Minibinder variants against integration host factor subunit alpha

The target was integration host factor subunit alpha from Pseudomonadota.

Target sequence: MASLTKADLAENLVETIGLTKKDAKDLVEGFFQVIRESLVDREQVKLSGFGNFEVREKSQRPGRNPKTGEEIPITARTVVTFRPGQKLKAKVENYMQE

Starting binder sequence: QPSLAEILFEIFAANAAKGKLKNPAKMSPAQERAGEKFMAAVTSEDEDAVAEYDVVLDGEAGEDQATVEDALSGMLSALALE

All structures and binding effects described here were predicted by computation, and none was measured in a laboratory.

Candidate 1 changed binder Lys22 to Asn, Asp54 to Tyr and Ser77 to Trp. It was predicted to bind about the same as the starting design, which remained the baseline. On the binder's strand, Tyr54 traded a salt bridge with target Arg77 for a hydrogen bond to Lys58 and packing against Lys58, Arg77 and Val79. In helix 3, Trp77 reached beyond target Leu4 to Asp8, Leu9 and Asn12, while loop residue 22 lost its faint contacts. The added packing may have been offset by losses here and elsewhere.

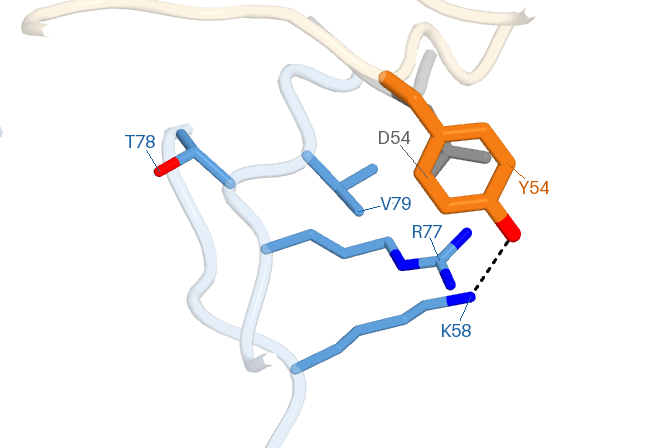
Binder Asp54 to Tyr, with the old side chain in gray, the new one in orange, and target Lys58, Arg77, Thr78 and Val79 in blue. These views use one predicted model apiece and draw its polar contacts as dashes; the text goes by what most predictions agree on, which may be fewer bonds.

With Ala17 to Leu, Leu76 to Phe and Glu82 to Gln, candidate 2 ranked above the baseline in predicted binding. In binder helix 1, Ala17 had only grazed target Lys91, whereas leucine lay against Lys91, Val92 and Tyr95 and made a backbone hydrogen bond to Tyr95. In helix 3, Phe76 kept target Phe31 and exchanged Phe32 for Leu9. The binder's terminal Gln82 gave up packing with target Tyr95. Better hydrophobic coverage was a plausible cause, though no mutation was isolated. All three were carried forward.

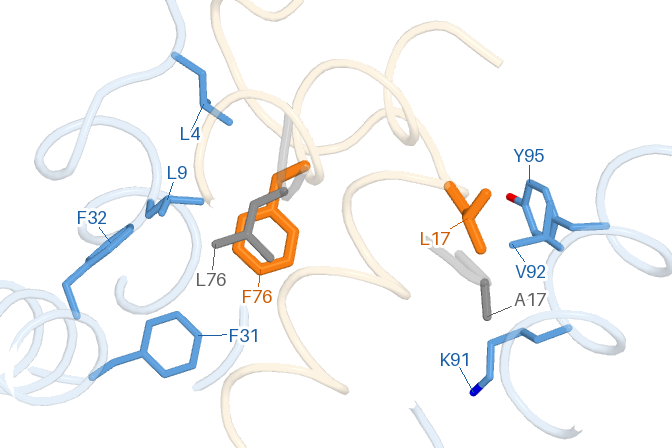
Binder Leu76 to Phe and Ala17 to Leu, with target Leu9, Phe31, Phe32, Lys91, Val92 and Tyr95.

For candidate 3, Met39 to Leu, the computed binding call was essentially unchanged. This methionine in binder helix 2 had only brushed target Val92, and leucine found no lasting partner, so the position seemed to contribute little. Met39 stayed.

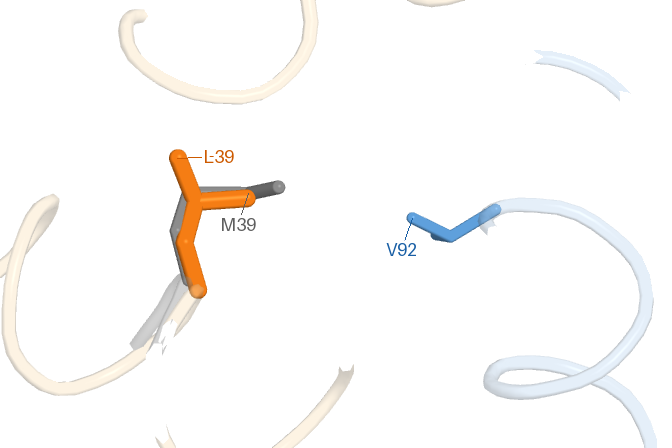
Binder Met39 to Leu, with target Val92.

Candidate 4, Gln82 to Leu, had a predicted affinity similar to the baseline's. The binder's terminal residue went from a marginal contact with target Met96 to packing against Tyr95, while binder Leu17 lost its contact with target Lys91. A hydrophobic contact at a potentially mobile chain end may have been worth little. The mutation was not kept.

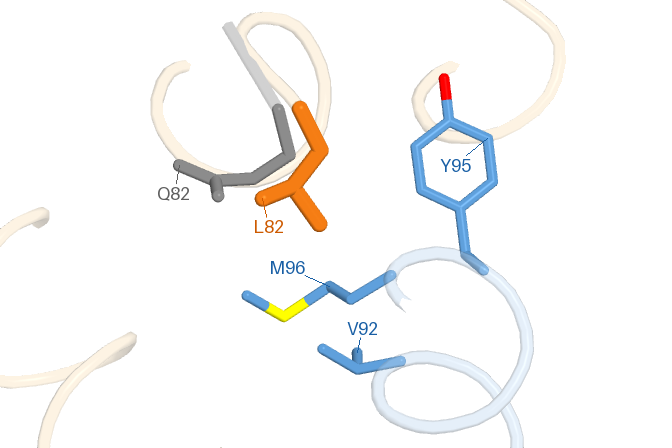
Binder Gln82 to Leu, with target Val92, Tyr95 and Met96.

The calculation placed candidate 5, Ile11 to Lys, level with the baseline. In binder helix 1, isoleucine had skimmed target Asn12 and Leu13, and lysine only skimmed Thr16 and Ile17. Tolerance of a charge suggested a partly exposed site at the rim of the interface. Ile11 was retained.

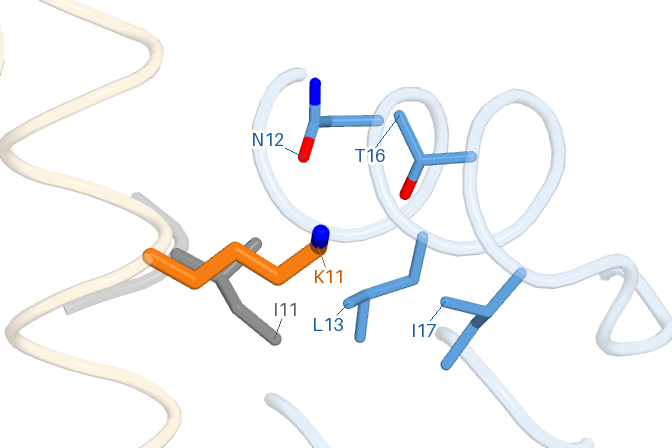
Binder Ile11 to Lys, with target Asn12, Leu13, Thr16 and Ile17.

Candidate 6, Ala51 to Tyr, was predicted to bind more weakly than the baseline. This binder strand residue kept its backbone hydrogen bond with target Phe82, and the new ring added packing against the same residue. Binder Val68 lost contact with target Arg36, but the contacts mostly grew and did not explain the decline. A bulky ring may have been hard to fit beside the paired strands. It was dropped.

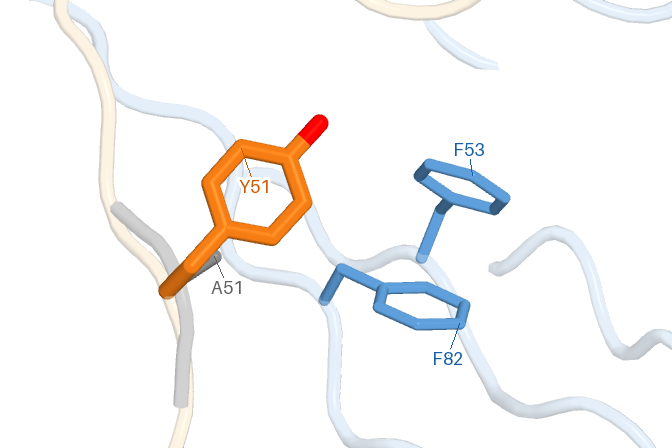
Binder Ala51 to Tyr, with target Phe53 and Phe82.

With Glu6 to Lys, Leu8 to Tyr and Ala51 to Val, candidate 7 was expected to rank below the baseline as a binder. In helix 1, Lys6 still lay against target Leu47 and Ser48 but lacked glutamate's hydrogen bond to the Ser48 backbone. Binder Tyr8 kept target Leu13 and Leu27, lost Phe31, and brought a hydroxyl to a nonpolar patch. Binder Val51 preserved the strand pairing, though neighboring Val50 lost target Phe82. Any of the three mutations could have contributed, and none was kept.

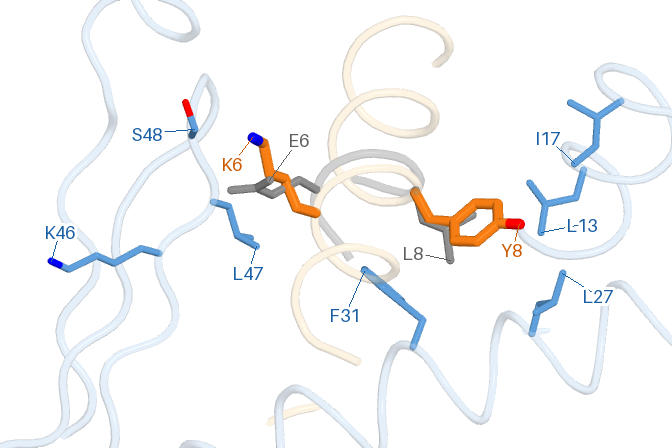
Binder Leu8 to Tyr and Glu6 to Lys, with target Leu13, Leu27, Phe31, Leu47 and Ser48.

For candidate 8, Leu79 to Trp, predicted binding weakened relative to the baseline. Leucine in binder helix 3 had hardly reached target Val92, while tryptophan pressed against Phe50 and Leu88. Elsewhere, binder Lys20 lost its backbone hydrogen bond to target Asn12, and binder Val68 lost target Arg36. Making room for the indole may have disturbed the wider fit. Leu79 stayed.

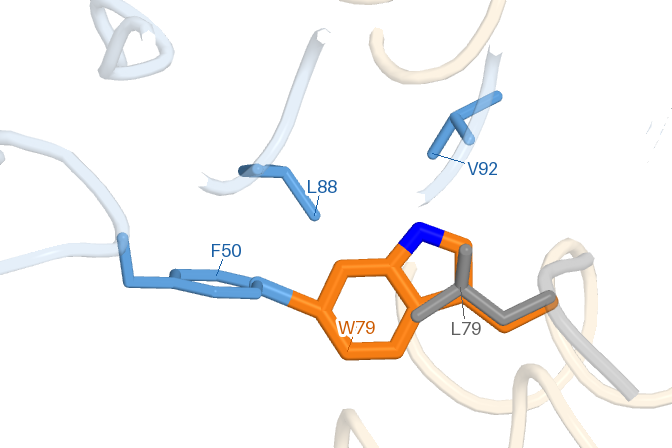
Binder Leu79 to Trp, with target Phe50, Leu88 and Val92.

Candidate 9, Ala51 to Ser, had a modelled affinity close to the baseline's and was not adopted. The backbone hydrogen bond with target Phe82 persisted, as it had with tyrosine and valine. Together these candidates suggested that this strand position worked through its backbone and suited a small side chain, although valine had not been tested alone.

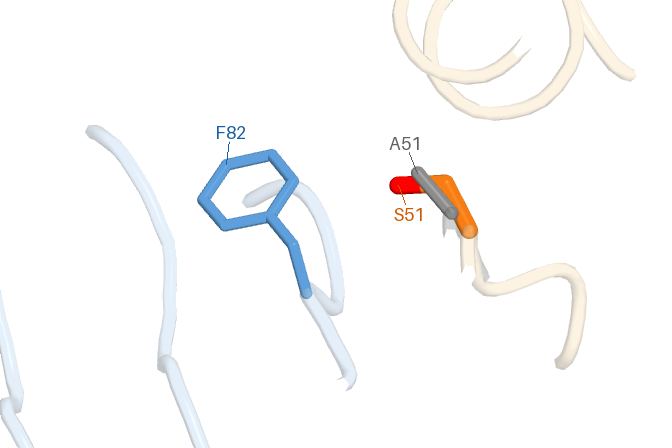
Binder Ala51 to Ser, with target Phe82.

The prediction put candidate 10, Phe38 to Pro, far below the baseline. Phenylalanine in binder helix 2 had rested against target Phe82 and Leu88. With proline, the binder could not be placed reliably on the target, so no new contacts could be read. Proline removed the aromatic ring and the backbone amide hydrogen used in helical bonding, and probably harmed both packing and fold. It was discarded.

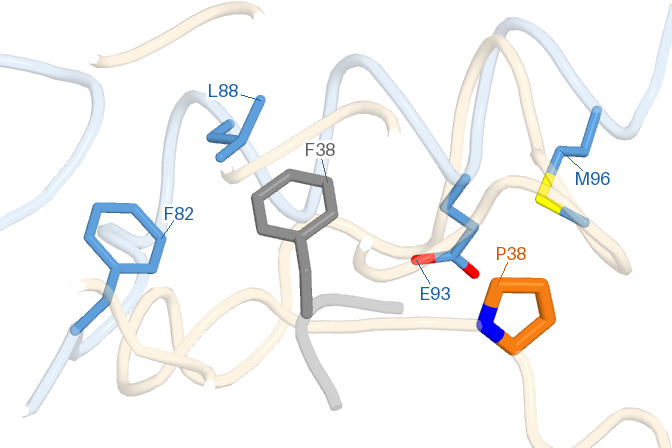
Binder Phe38 to Pro, laid onto the earlier design's pose, with target Phe82, Leu88, Glu93 and Met96.

Candidate 11, Ala71 to Ile, was predicted to bind tighter than the baseline. Alanine in binder helix 3 had made no consistent target contact, and isoleucine just reached target Phe53 and Val80. Binder Val55 gained packing with target Thr78, while binder Leu72 lost target Phe53. The larger side chain may have filled space beside the target's strands, but such light contacts did not clearly explain the gain. Ile71 entered the baseline.

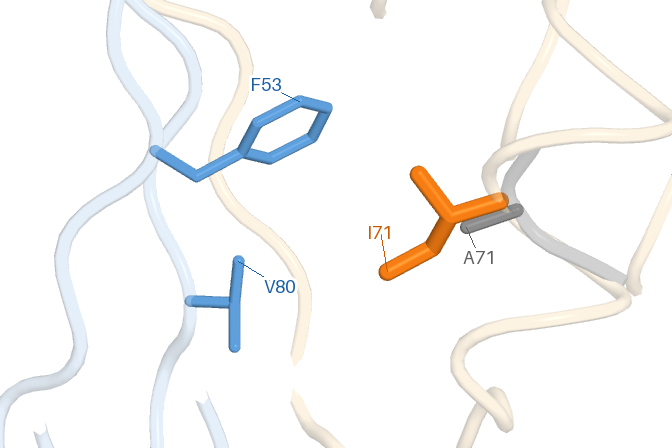
Binder Ala71 to Ile, with target Phe53 and Val80.

With Glu10 to Gln, Val50 to Leu and Ile71 to Val, candidate 12 ranked alongside the baseline in predicted binding. In binder helix 1, Gln10 replaced packing with target Phe50 and a salt bridge to Lys91 with a hydrogen bond to the Ser48 backbone. Binder loop residue Leu50 kept target Arg83 and swapped Phe82 for Thr81. Binder Val71 lost isoleucine's light contacts, so either those were dispensable or the other mutations compensated. The baseline stood.

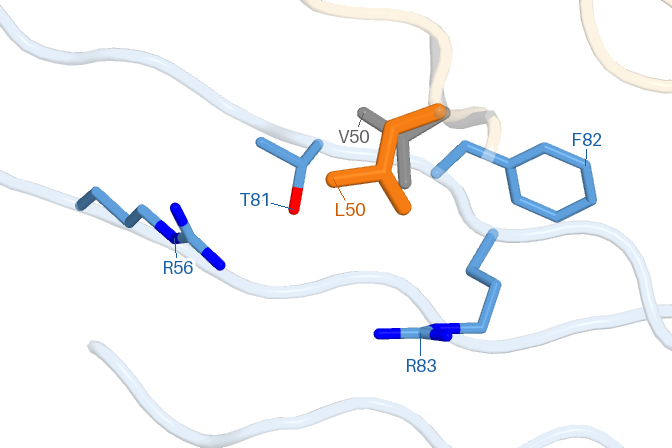
Binder Val50 to Leu, with target Arg56, Thr81, Phe82 and Arg83.

For candidate 13, Phe9 to Tyr, computed binding was about unchanged. The ring in binder helix 1 stayed against target Phe31, Leu47 and Phe50, added Gly49, and gained hydrogen bonds to the backbone of Ser48, Gly49 and Phe50. Those bonds may only have repaid the cost of taking a hydroxyl out of water. Binder Phe76 also lost target Leu9. Phe9 was retained.

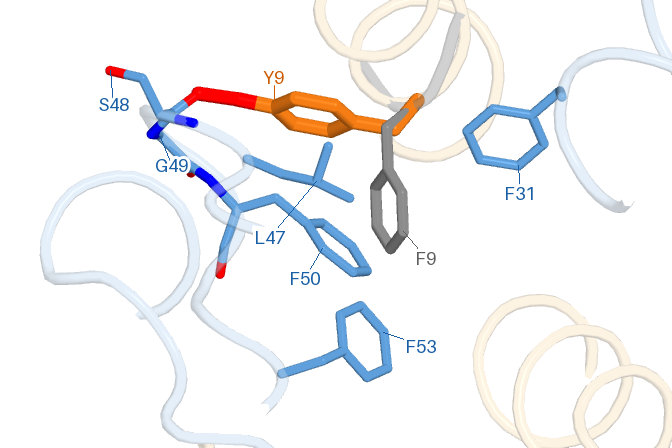
Binder Phe9 to Tyr, with target Phe31, Leu47, Ser48, Gly49 and Phe50.

Candidate 14, Glu10 to Ala, showed a predicted affinity similar to the baseline's. Shortening this binder side chain removed both its packing with target Phe50 and its salt bridge with Lys91. As the glutamine candidate had also suggested, those contacts appeared to offer little net benefit from this position. Glu10 stayed.

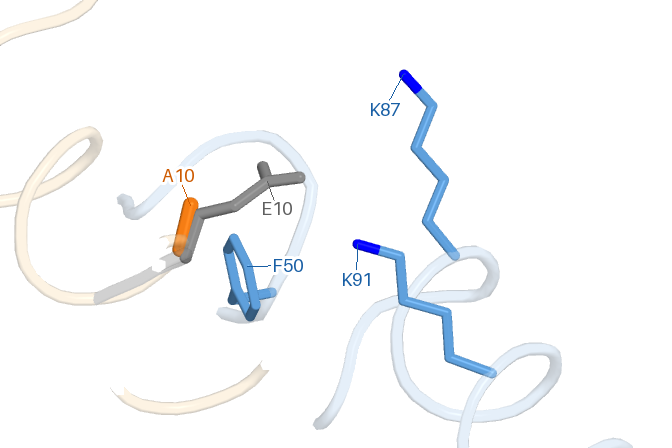
Binder Glu10 to Ala, with target Phe50, Lys87 and Lys91.

Modelling placed candidate 15, Leu8 to Trp, level with the baseline. Tryptophan in binder helix 1 held target Leu27 and Phe31 but lost Leu13. Next to it, binder Phe9 gained target Gly49 and lost Phe31 and Leu47. The patch seemed to accept a larger hydrophobic group by rearranging its packing, with no net gain. The mutation was set aside.

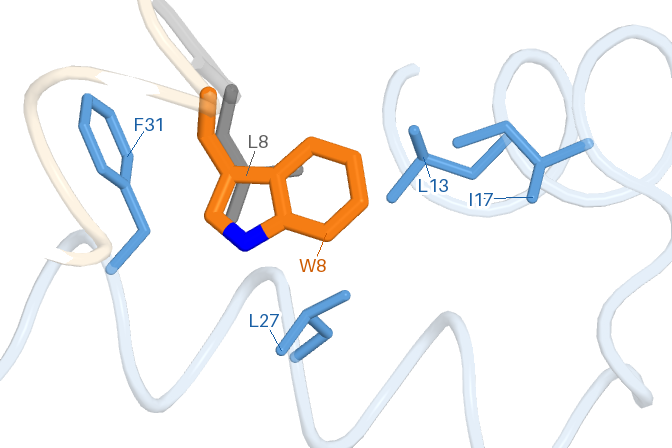
Binder Leu8 to Trp, with target Leu13, Ile17, Leu27 and Phe31.

Candidate 16, Ser73 to Leu, was computed to bind tighter than the baseline. Serine in binder helix 3 had touched only target Thr5, whereas leucine nestled among Leu4, Thr5, Leu9 and Phe32. Binder Gln31 also gained a hydrogen bond to the backbone of target Leu4. Leucine probably buried a largely nonpolar surface that the small, polar serine had left uncovered. Leu73 was carried forward.

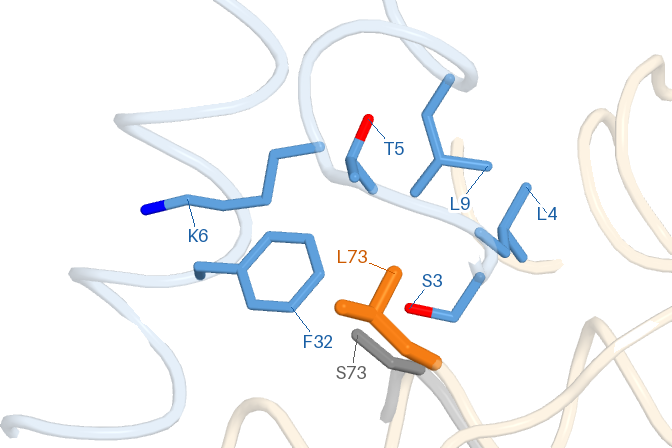
Binder Ser73 to Leu, with target Leu4, Thr5, Leu9 and Phe32.

With Ala14 to Glu, candidate 17 was predicted to rank above the baseline as a binder. Alanine in binder helix 1 had no stable partner on the target, while the longer, negatively charged glutamate formed a salt bridge with target Lys91. Binder Ala5, Lys18 and Leu21 gained packing with target Ile35, Tyr95 and Leu4, respectively. Since the bridge from binder Glu10 to the same lysine had seemed dispensable, the benefit may have depended on the charge's placement or on these accompanying shifts. Glu14 joined the baseline.

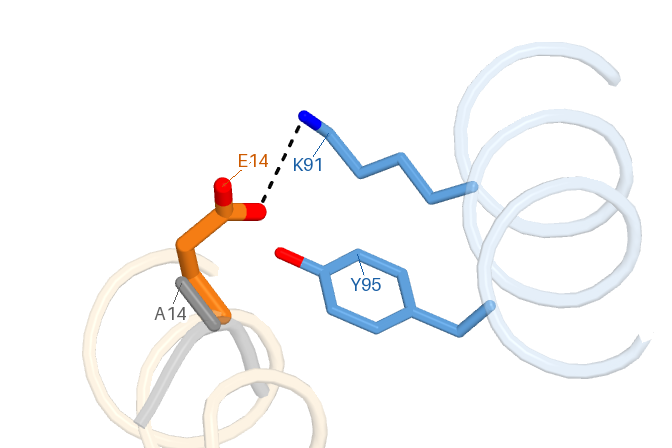
Binder Ala14 to Glu, with target Lys91 and Tyr95.

For candidate 18, combining Phe9 to Tyr, Asn15 to Arg and Val50 to Leu, the prediction was weaker binding than the baseline. Binder Tyr9 kept the ring's packing without the hydrogen bonds seen earlier, and binder Leu50 again lost target Phe82. In helix 1, Arg15 still touched target Asn12 but moved its hydrogen bond from there to Thr16. Binder Lys22 switched its salt bridge from target Asp8 to Glu11. Earlier tolerance of the other two mutations cast suspicion on arginine, but the baseline had changed and its effect was not isolated. None was kept.

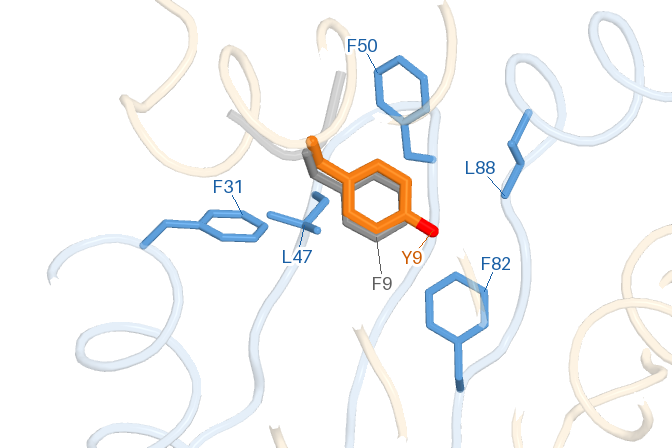
Binder Phe9 to Tyr, with target Phe31, Leu47, Phe50, Phe82 and Leu88.

Candidate 19, Leu21 to Phe, had a lower predicted affinity than the baseline. In this binder loop, both side chains lay against target Leu4, Leu9 and Asn12. However, binder Lys22 lost its salt bridge with target Asp8, and binder Thr43 lost target Met96. The rigid ring may have shifted the loop without reaching new partners. Leu21 stayed.

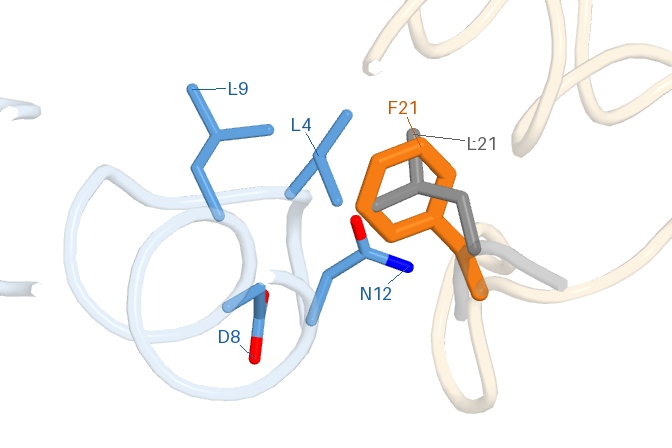
Binder Leu21 to Phe, with target Leu4, Asp8, Leu9 and Asn12.

The best design overall was candidate 17, which carried Ala14 to Glu, Ala17 to Leu, Ala71 to Ile, Ser73 to Leu, Leu76 to Phe and Glu82 to Gln. Its predicted binding was far better than the starting design's, and its interface was modelled with confidence.

Final binder sequence: QPSLAEILFEIFAENALKGKLKNPAKMSPAQERAGEKFMAAVTSEDEDAVAEYDVVLDGEAGEDQATVEDILLGMFSALALQ

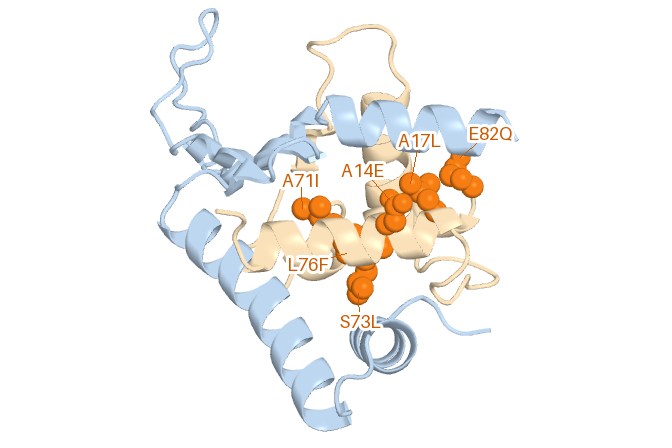
The whole final complex, with the target in pale blue, the binder in pale orange, and side chains that differ from the start as orange spheres.

Overall, the predictions favored well-fitted hydrophobic side chains on two regions of the target. Binder Leu8, Phe9, Phe12, Leu21, Leu72, Leu73 and Phe76 covered the surface around target Leu9, Leu13, Phe31 and Phe32. Binder Leu17, Phe38 and Val42 covered target Phe82, Leu88, Val92 and Tyr95. Single mutations supported leucine over serine at binder position 73 and, for less clear reasons, isoleucine over alanine at 71.

Among polar features, the predictions favored glutamate at binder position 14, facing target Lys91. The best design also kept binder residues 51, 53 and 55 paired through their backbones with target Phe82, Val80 and Thr78, with a small side chain at 51 and nearby acidic residues facing target Arg56, Arg77 and Arg83. The substitutions tried alone at binder positions 8, 9, 10, 11, 39 and 82 made little difference. The predictions argued most strongly against proline at binder position 38, and also against bulky aromatics at 21, 51 and 79, even where the ring added contacts.